The starting design was a nanobody (VHH) set against a putative zinc-binding protein from an uncultured Methanospirillum species, whose sequence here may be a single domain.

Target: MMAEQPLCSCAGGDASRIIFPCGGQANTGQISNRVAIQLEEEGYGKFSCTTLLISSEDLVKKAASMDAVIAIDGCDKACARKIAEMVGVPVYQHIMIPDLGVEKKTGDRSFTQEEVESIASAAWKGERILSASQKGSTCSFQGCRCTRE

Starting nanobody: QVQLVESGGGLVQPGGSLRLSCAASGFTLRIAAMAWFRQAPGKEREGVSWLVIASGRTTYVDSVKDRFTISRHNANNTVYLQMNMLKPEDTAIYYCAAVATRDDDDYITPKEYWGQGTQVTVSS

This is the structural model for those sequences.
């Protein structure tokens, strides 16, 4: 098995993860917060306050050093991603909840646990991982490429 | 010393079934998720099935939905992939993977572990 095998081992690869949800007022914004909480409970990444990126140099420095910054947005304005980018924090995975089949509803903030779980599952599956330009490392649970090395 | 050991691969006819096993041992960190991936000749490795340990939630790639079932023995860190209605396009090396986590105050550091793989060949 050792010679010529696929070399798909990501042994020792750490991918420190921090999650910034948009927290907007519509249903999908509320889902973004619940997904971040659930992903933290599941061990996917640490839920963090997106707006604190504007006022905390310590958080910006920490987030910029992460292997995987996850932004979760409830609408096409992409506020969580934009806030991260504005302060120099690259985004590794960008989940746009409406693109995953949960319709934004401005007059109805209700949502179901099934909706939250569908978005959390998309994160674990590695959906919406951005191009490799910010990711010299290819090792992630979903997106771990079999490198030749 | 962390180990993931797959077993249960082999040669099977189209329409047949196999059950893969993955025994996880040596982990000192909490295992957050376990998954099966596969790599067919000439293709990139793709995710097949995921099991989130804390919630028990399972997820599948569309091409295997309703044919494959990931499950876990609660008393140990062994996961299974029951593969039914196998097709020639399911032919691949199947890898078990696990994410174990260290939860620091400000971030979670998942650490990924991979098994050596087990060959599944679906052929008449």

Residues are numbered sequentially along each chain, without an antibody numbering scheme. All structures and binding effects described here were computed, and none was measured.

The nanobody's CDR2 lay against the target's helical residues E42, E117, S121, W124 and K125. Binder A35, F37, W50, A97 and V99 surrounded target F141, while CDR3 stretched past target K46 and K62 to the strand containing A15 to R17. Each mutant was made from, and compared with, the best design so far, called the incumbent.

## Mutant 1: I108W + E112L

In CDR3, I108 paired its backbone with target R17 and rested against target G43 to K46. E112 touched target S140 and F141, hydrogen bonding to the latter's backbone.

The mutant ranked far lower and was discarded. Its pose was too uncertain to assign contacts. Tryptophan may have been too large for its site, and leucine cannot form a side-chain hydrogen bond, but neither explanation was tested alone.

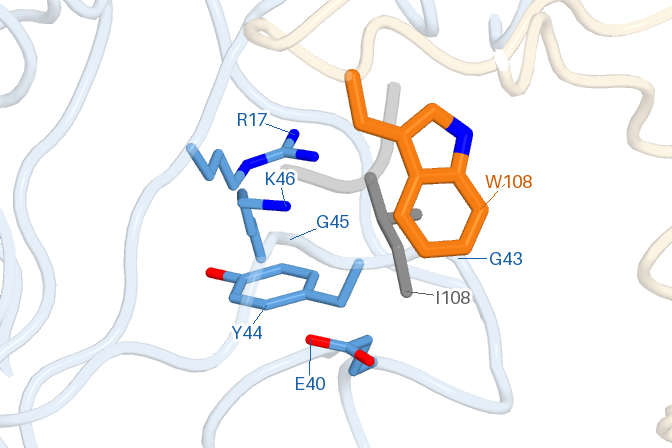
I108W is shown near target R17 and G43 to K46, with the old side chain gray, the new one orange and target residues blue. Each close-up shows one of several predicted models, with close polar atoms joined by dashes; the description keeps to bonds found in a majority of the models.

## Mutant 2: V52K + R57G

CDR2's V52 touched target E42 and W124. Nearby R57 formed a salt bridge with target E42, contacted E117 and hydrogen bonded to S121.

Predicted affinity was lower, so the incumbent stayed. K52 formed salt bridges with target E42 and E117, while G57 only grazed E117. The relocated positive charge apparently did not make up for the arginine's several interactions.

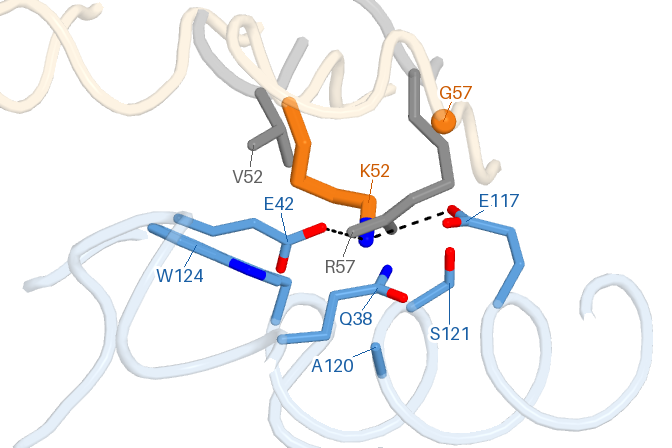
V52K + R57G is shown with target E42, E117, S121 and W124.

## Mutant 3: S55T + E112D

S55 in CDR2 had little contact with target E42. In CDR3, E112 lay against target S140 and F141, bonding to the F141 backbone.

This pair ranked higher and became the incumbent. T55 hydrogen bonded to and rested against target E42, while the shorter D112 retained only the S140 contact. Binder V99 also reached target W124, and framework R45 and Y95 met target P6 and E4. Threonine's added methyl may have helped position its hydroxyl, though the credit cannot be divided.

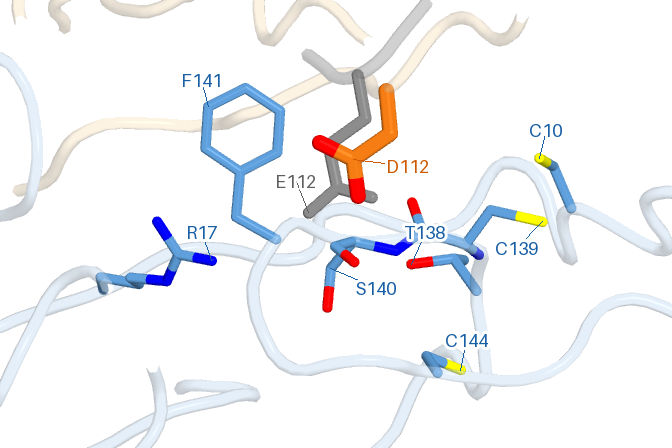
E112D is shown beside target C139, S140 and F141.

## Mutant 4: A35L + V99W

Both A35 in CDR1 and V99 in CDR3 touched target F141, and V99 also met target W124.

The mutant was far inferior by the score and was dropped. The pose moved: L35 made no stable contact, W99 kept only target W124, and binder A33 and F37 lost F141. Two larger side chains probably left too little room for the target's phenyl ring.

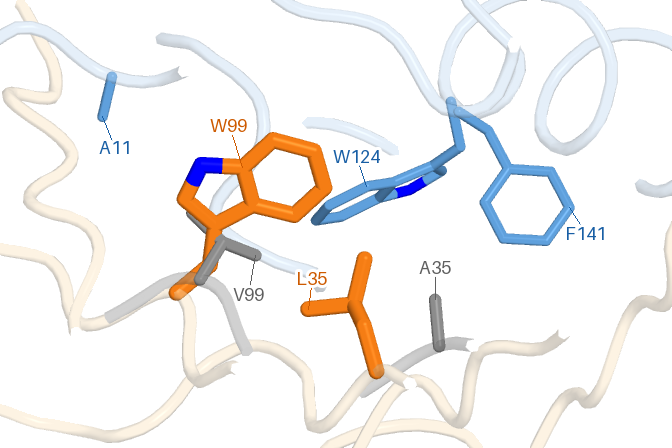
A35L + V99W is shown with target W124 and F141.

## Mutant 5: V52I + V99M

V52 in CDR2 sat against target E42 and W124, and V99 in CDR3 against target W124 and F141.

Predicted affinity rose, and both substitutions were carried forward. I52 and M99 kept the same partners. Binder R57 gained a hydrogen bond to the target E117 backbone but left A120, and the framework contacts with target P6 and E4 disappeared. Modestly larger nonpolar side chains may together have fitted better around target W124.

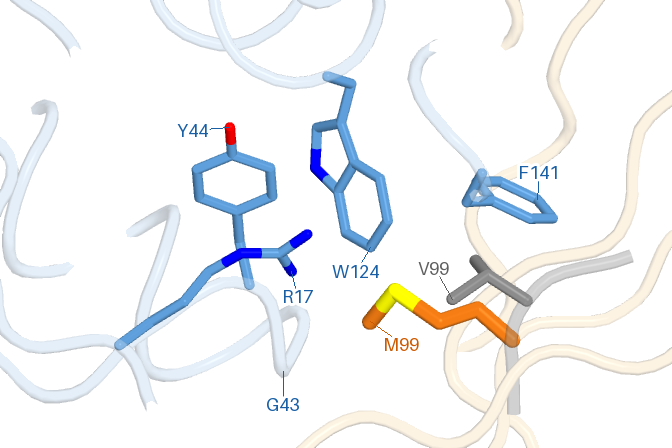
V99M is shown with target W124 and F141.

## Mutant 6: R57W + D104S

CDR2's R57 held target E42 through a salt bridge and hydrogen bonded to S121 and the E117 backbone. D104 in CDR3 bonded to target K46 through its own backbone.

The result ranked far lower and was not kept. S104 preserved the backbone bond, whereas W57 merely touched target E117. Losing arginine's charge and hydrogen bonds beside two glutamates was the likelier cause, consistent with mutant 2.

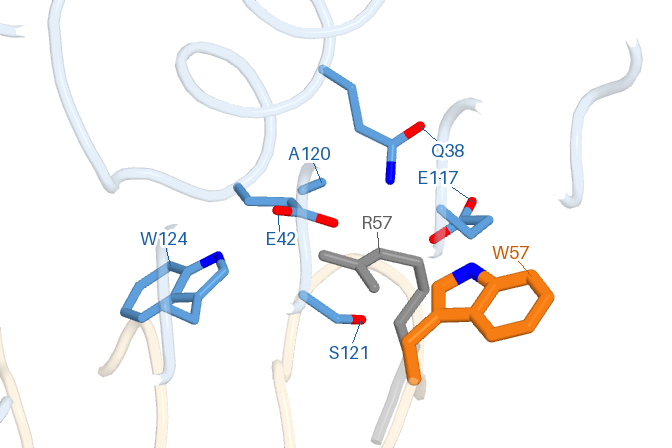
R57W is shown among target E42, E117, S121 and W124.

## Mutant 7: P110A

P110 in CDR3 rested against A15, in a strand of the target.

Superior by the score, this mutant became the incumbent. A110 formed a backbone-to-backbone hydrogen bond with target A15. Proline lacks an amide hydrogen, so replacing it plausibly extended the strand pairing begun by binder I108. Binder W50 also gained a bond to the target W124 backbone, the bond to target K46 passed from binder D104 to D105, and binder T109 lost its bond to target S16.

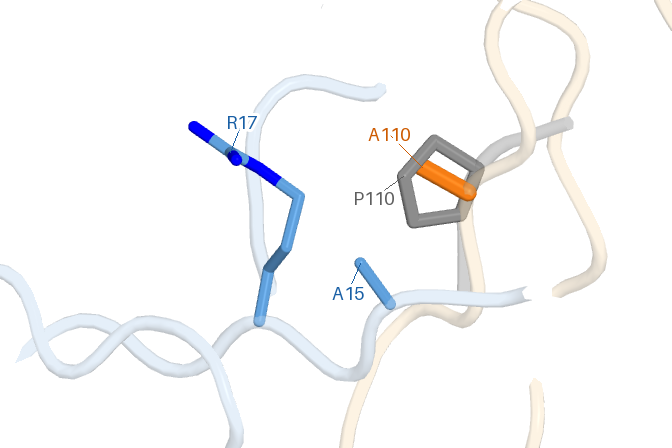
P110A is shown next to target A15 and R17.

## Mutant 8: D105G

D105 in CDR3 used its backbone to hydrogen bond to target K46.

The ranking was essentially unchanged, and the incumbent remained. G105 made the same bond, suggesting that the aspartate side chain contributed little.

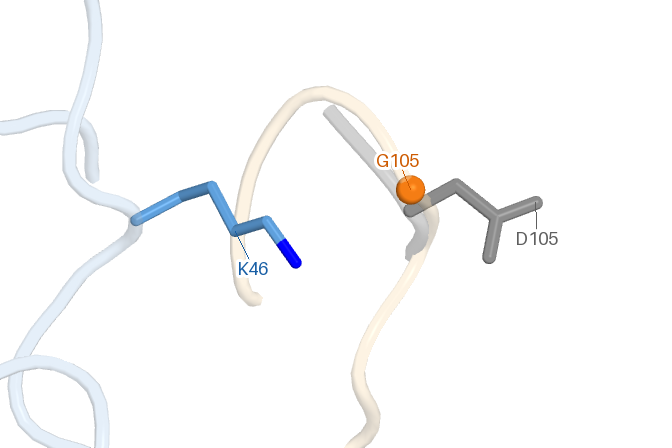
D105G is shown beside target K46.

## Mutant 9: D106E

CDR3's D106 lay against target K62 and formed a salt bridge with it.

Predicted affinity stayed about level, so aspartate was retained. E106 preserved the salt bridge, and binder A32 picked up a contact with target G43. The flexible lysine could probably accommodate either length of acid.

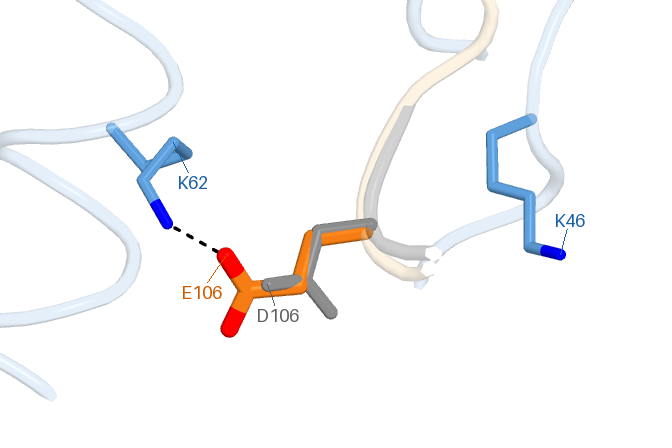
D106E is shown with target K46 and K62.

## Mutant 10: D105T + Y107H

In CDR3, D105 made its backbone bond to target K46, and Y107 touched target S16 and M66.

This mutant roughly tied with the incumbent and was set aside. H107 kept both partners, suggesting that a smaller ring sufficed. T105 only brushed target K46, and binder W50 lost its bond to target W124, without evident cost.

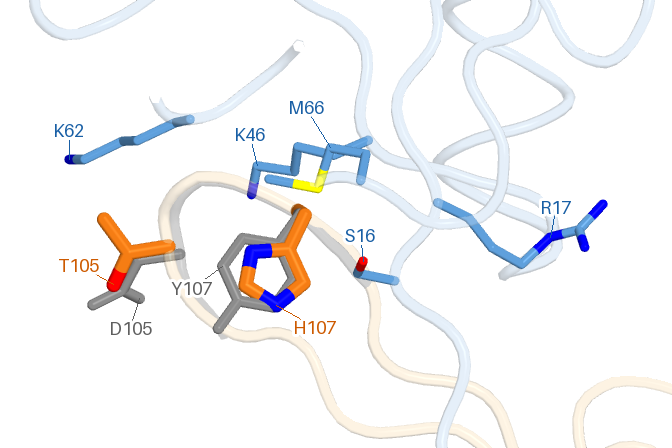
D105T + Y107H is shown with target S16, K46, K62 and M66.

## Mutant 11: M99F + T101N

M99 contacted target W124 and F141, while T101, also in CDR3, scarcely reached target G43.

Neither superior nor inferior by the score, the pair was not adopted. F99 kept both aromatic partners and added target R17, N101 bonded to the target G43 backbone, and binder W114 reached target F141. The extra contacts brought no predicted gain, for reasons the model left unclear.

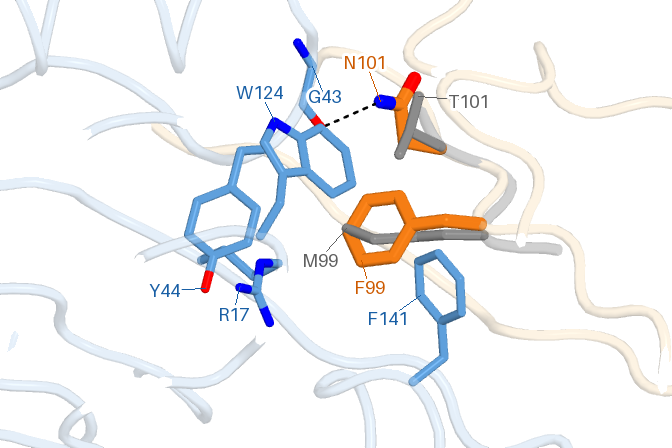
M99F + T101N is shown with target R17, G43, W124 and F141.

## Mutant 12: A35V + M99I

A35 in CDR1 touched target F141, and M99 in CDR3 spanned target F141 and W124.

The mutant ranked about the same, leaving the incumbent in place. V35 had no lasting contact, and I99 kept only F141. Binder F37, W50 and A97 lost that ring, but A110 gained it and R102 formed a salt bridge with target D14. These gains may have offset the losses.

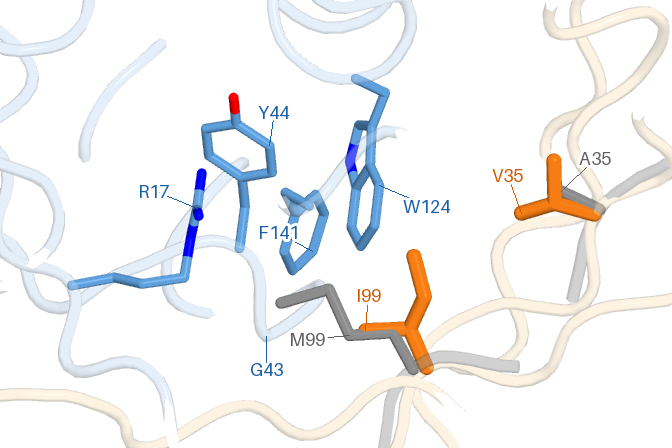
A35V + M99I is shown with target W124 and F141.

## Mutant 13: A33Y + D106Q

CDR1's A33 touched both target W124 and F141, while D106 in CDR3 formed the salt bridge with target K62.

Predicted affinity fell, and the pair was rejected. Q106 still touched K62 but had no charge to pair with it. Y33 kept only W124, binder A35 and W50 lost F141, and W50 lost its bond to W124. Crowding by tyrosine, the missing charge or both could have been responsible.

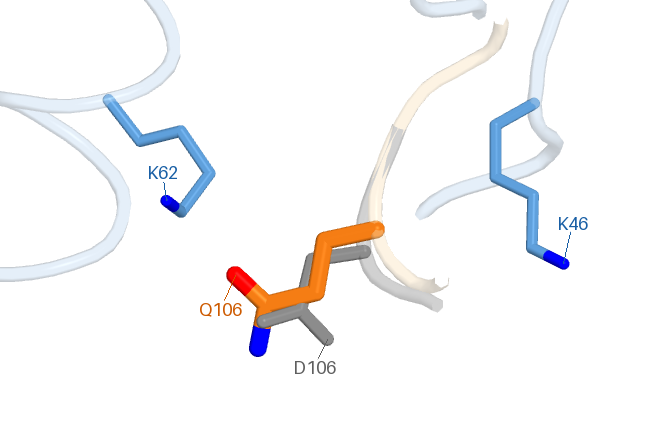
D106Q is shown near target K46 and K62.

## Mutant 14: A98G

A98, at the base of CDR3, made only glancing contact with target F141.

The ranking hardly moved, and alanine stayed. G98 was equally peripheral, so the methyl group probably did little at the interface.

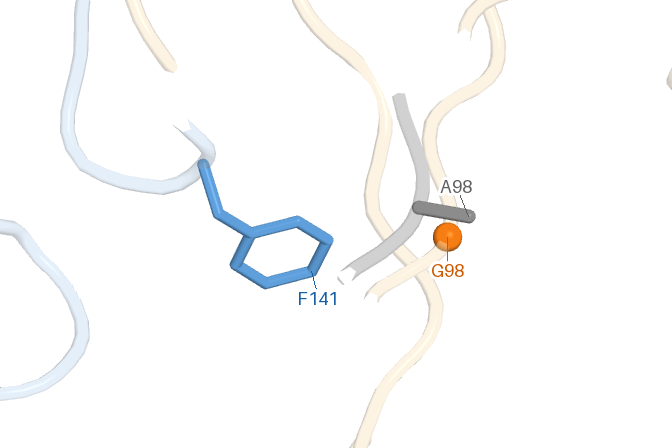
A98G is shown with target F141.

## Mutant 15: A54Y

A54 in CDR2 lay just within reach of target E41 and E42.

The mutant was comparable by the score and went no further. Y54 rested against target E41 and binder A32 met target G43, but binder R57 lost its bond to the target E117 backbone. This position seemed to have room for a ring without benefiting from one.

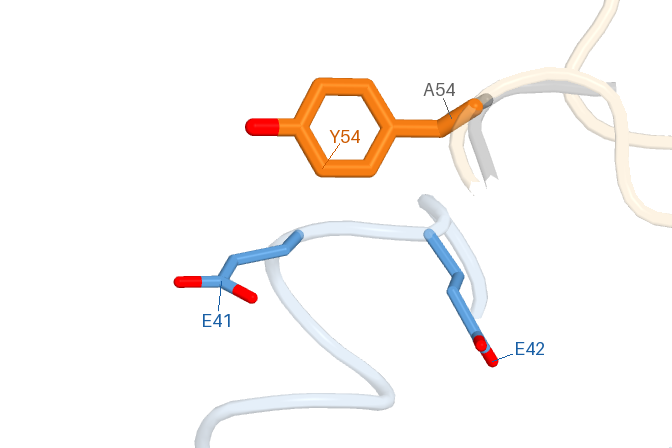
A54Y is shown beside target E41 and E42.

## Mutant 16: M99A + A110L

In CDR3, M99 touched target W124 and F141, and A110 paired its backbone with target A15.

Predicted affinity was little changed, and the incumbent held. L110 kept the backbone bond, as expected of a residue with an amide hydrogen, and added contact with target R17. A99 touched only F141, while binder A32 reached target W124 and T101 bonded to target G43. Binder W50, T55 and R57 each lost a hydrogen bond, so opposing effects may have cancelled.

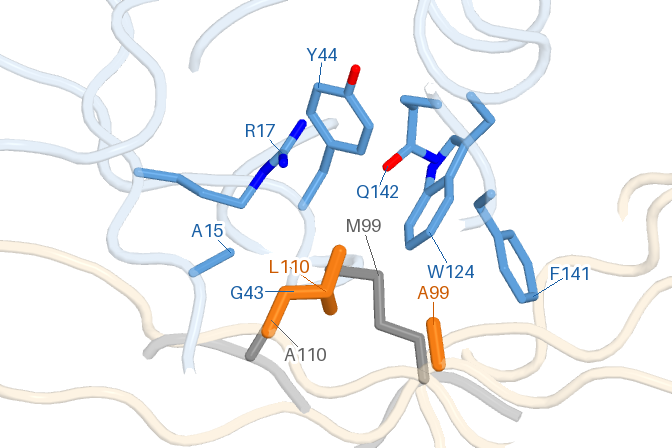
M99A + A110L is shown with target A15, R17, W124 and F141.

## Mutant 17: I108T

I108 in CDR3 paired with the target R17 backbone and lay against target G43, G45 and K46.

This mutant ranked alongside the incumbent without replacing it. T108 preserved the pairing and the G45 contact and added a hydrogen bond to the target K46 backbone, although binder W50 and D105 lost their bonds. A compact, branched side chain appeared to fit whether polar or nonpolar.

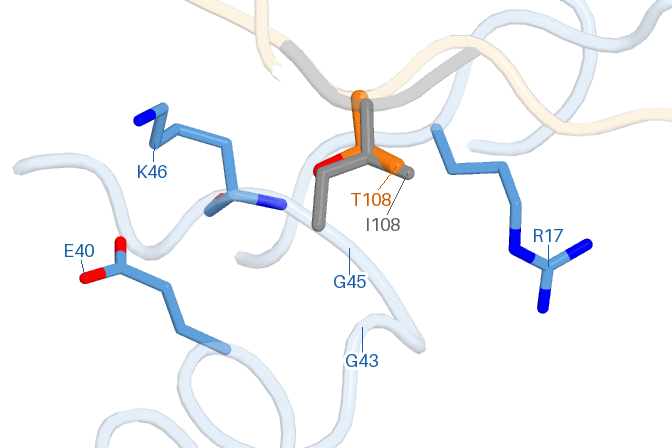
I108T is shown with target R17, G43, G45 and K46.

## Mutant 18: A54S + T109V

CDR2's A54 skimmed target E41 and E42, and T109 in CDR3 touched target D14.

There was no clear change in predicted affinity, so neither substitution was kept. S54 remained marginal and V109 still touched D14, suggesting that the threonine hydroxyl was dispensable. Elsewhere, binder W114 gained target C139 and S140, while T55 lost target E42.

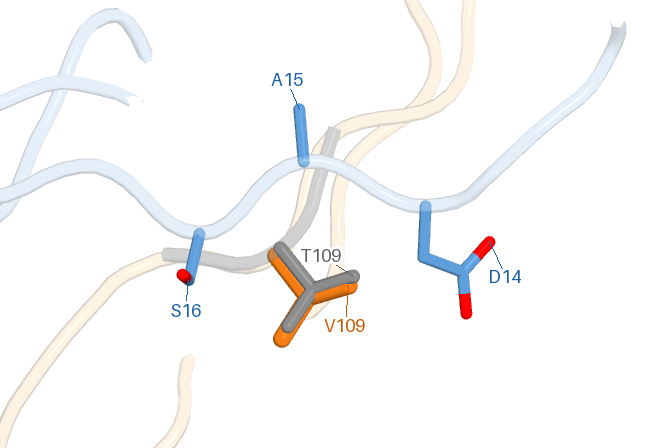
T109V is shown beside target D14, A15 and S16.

## The best design and what the target wants

Mutant 7 was the best overall, carrying V52I + S55T + V99M + P110A + E112D. It ranked far higher than the start and had a confidently predicted interface, in which D112 made the hydrogen bond to the target F141 backbone once made by E112.

Best design: QVQLVESGGGLVQPGGSLRLSCAASGFTLRIAAMAWFRQAPGKEREGVSWLIIATGRTTYVDSVKDRFTISRHNANNTVYLQMNMLKPEDTAIYYCAAMATRDDDDYITAKDYWGQGTQVTVSS

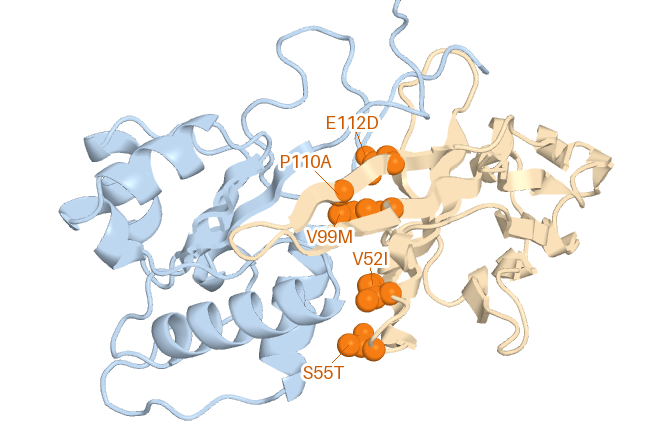
The whole complex is shown with the target pale blue, the binder pale orange and side chains that differ from the start as orange spheres.

The predictions favored a nonpolar surround for target W124 and F141, with small residues at binder 33 and 35, aromatics at 37 and 50, and moderate bulk at 52. Position 99 carried methionine but accepted phenylalanine, isoleucine or alanine in paired substitutions. Against target E42, E117 and S121, the favored arrangement was arginine at binder 57 with threonine at 55.

Along the target strand, the predictions favored backbone pairing, with a compact residue at binder 108 and one with an amide hydrogen at 110. Either acid suited binder 106 opposite target K62, and aspartate was retained at 112. Binder 54, 98, 105, 107 and 109 tolerated the changes tried.

The predictions argued against proline at binder 110. With less certainty, because these changes came in pairs, they also disfavored removing R57, losing the acid at 106 or 112, and placing tyrosine at 33, leucine at 35 or tryptophan at 99 or 108.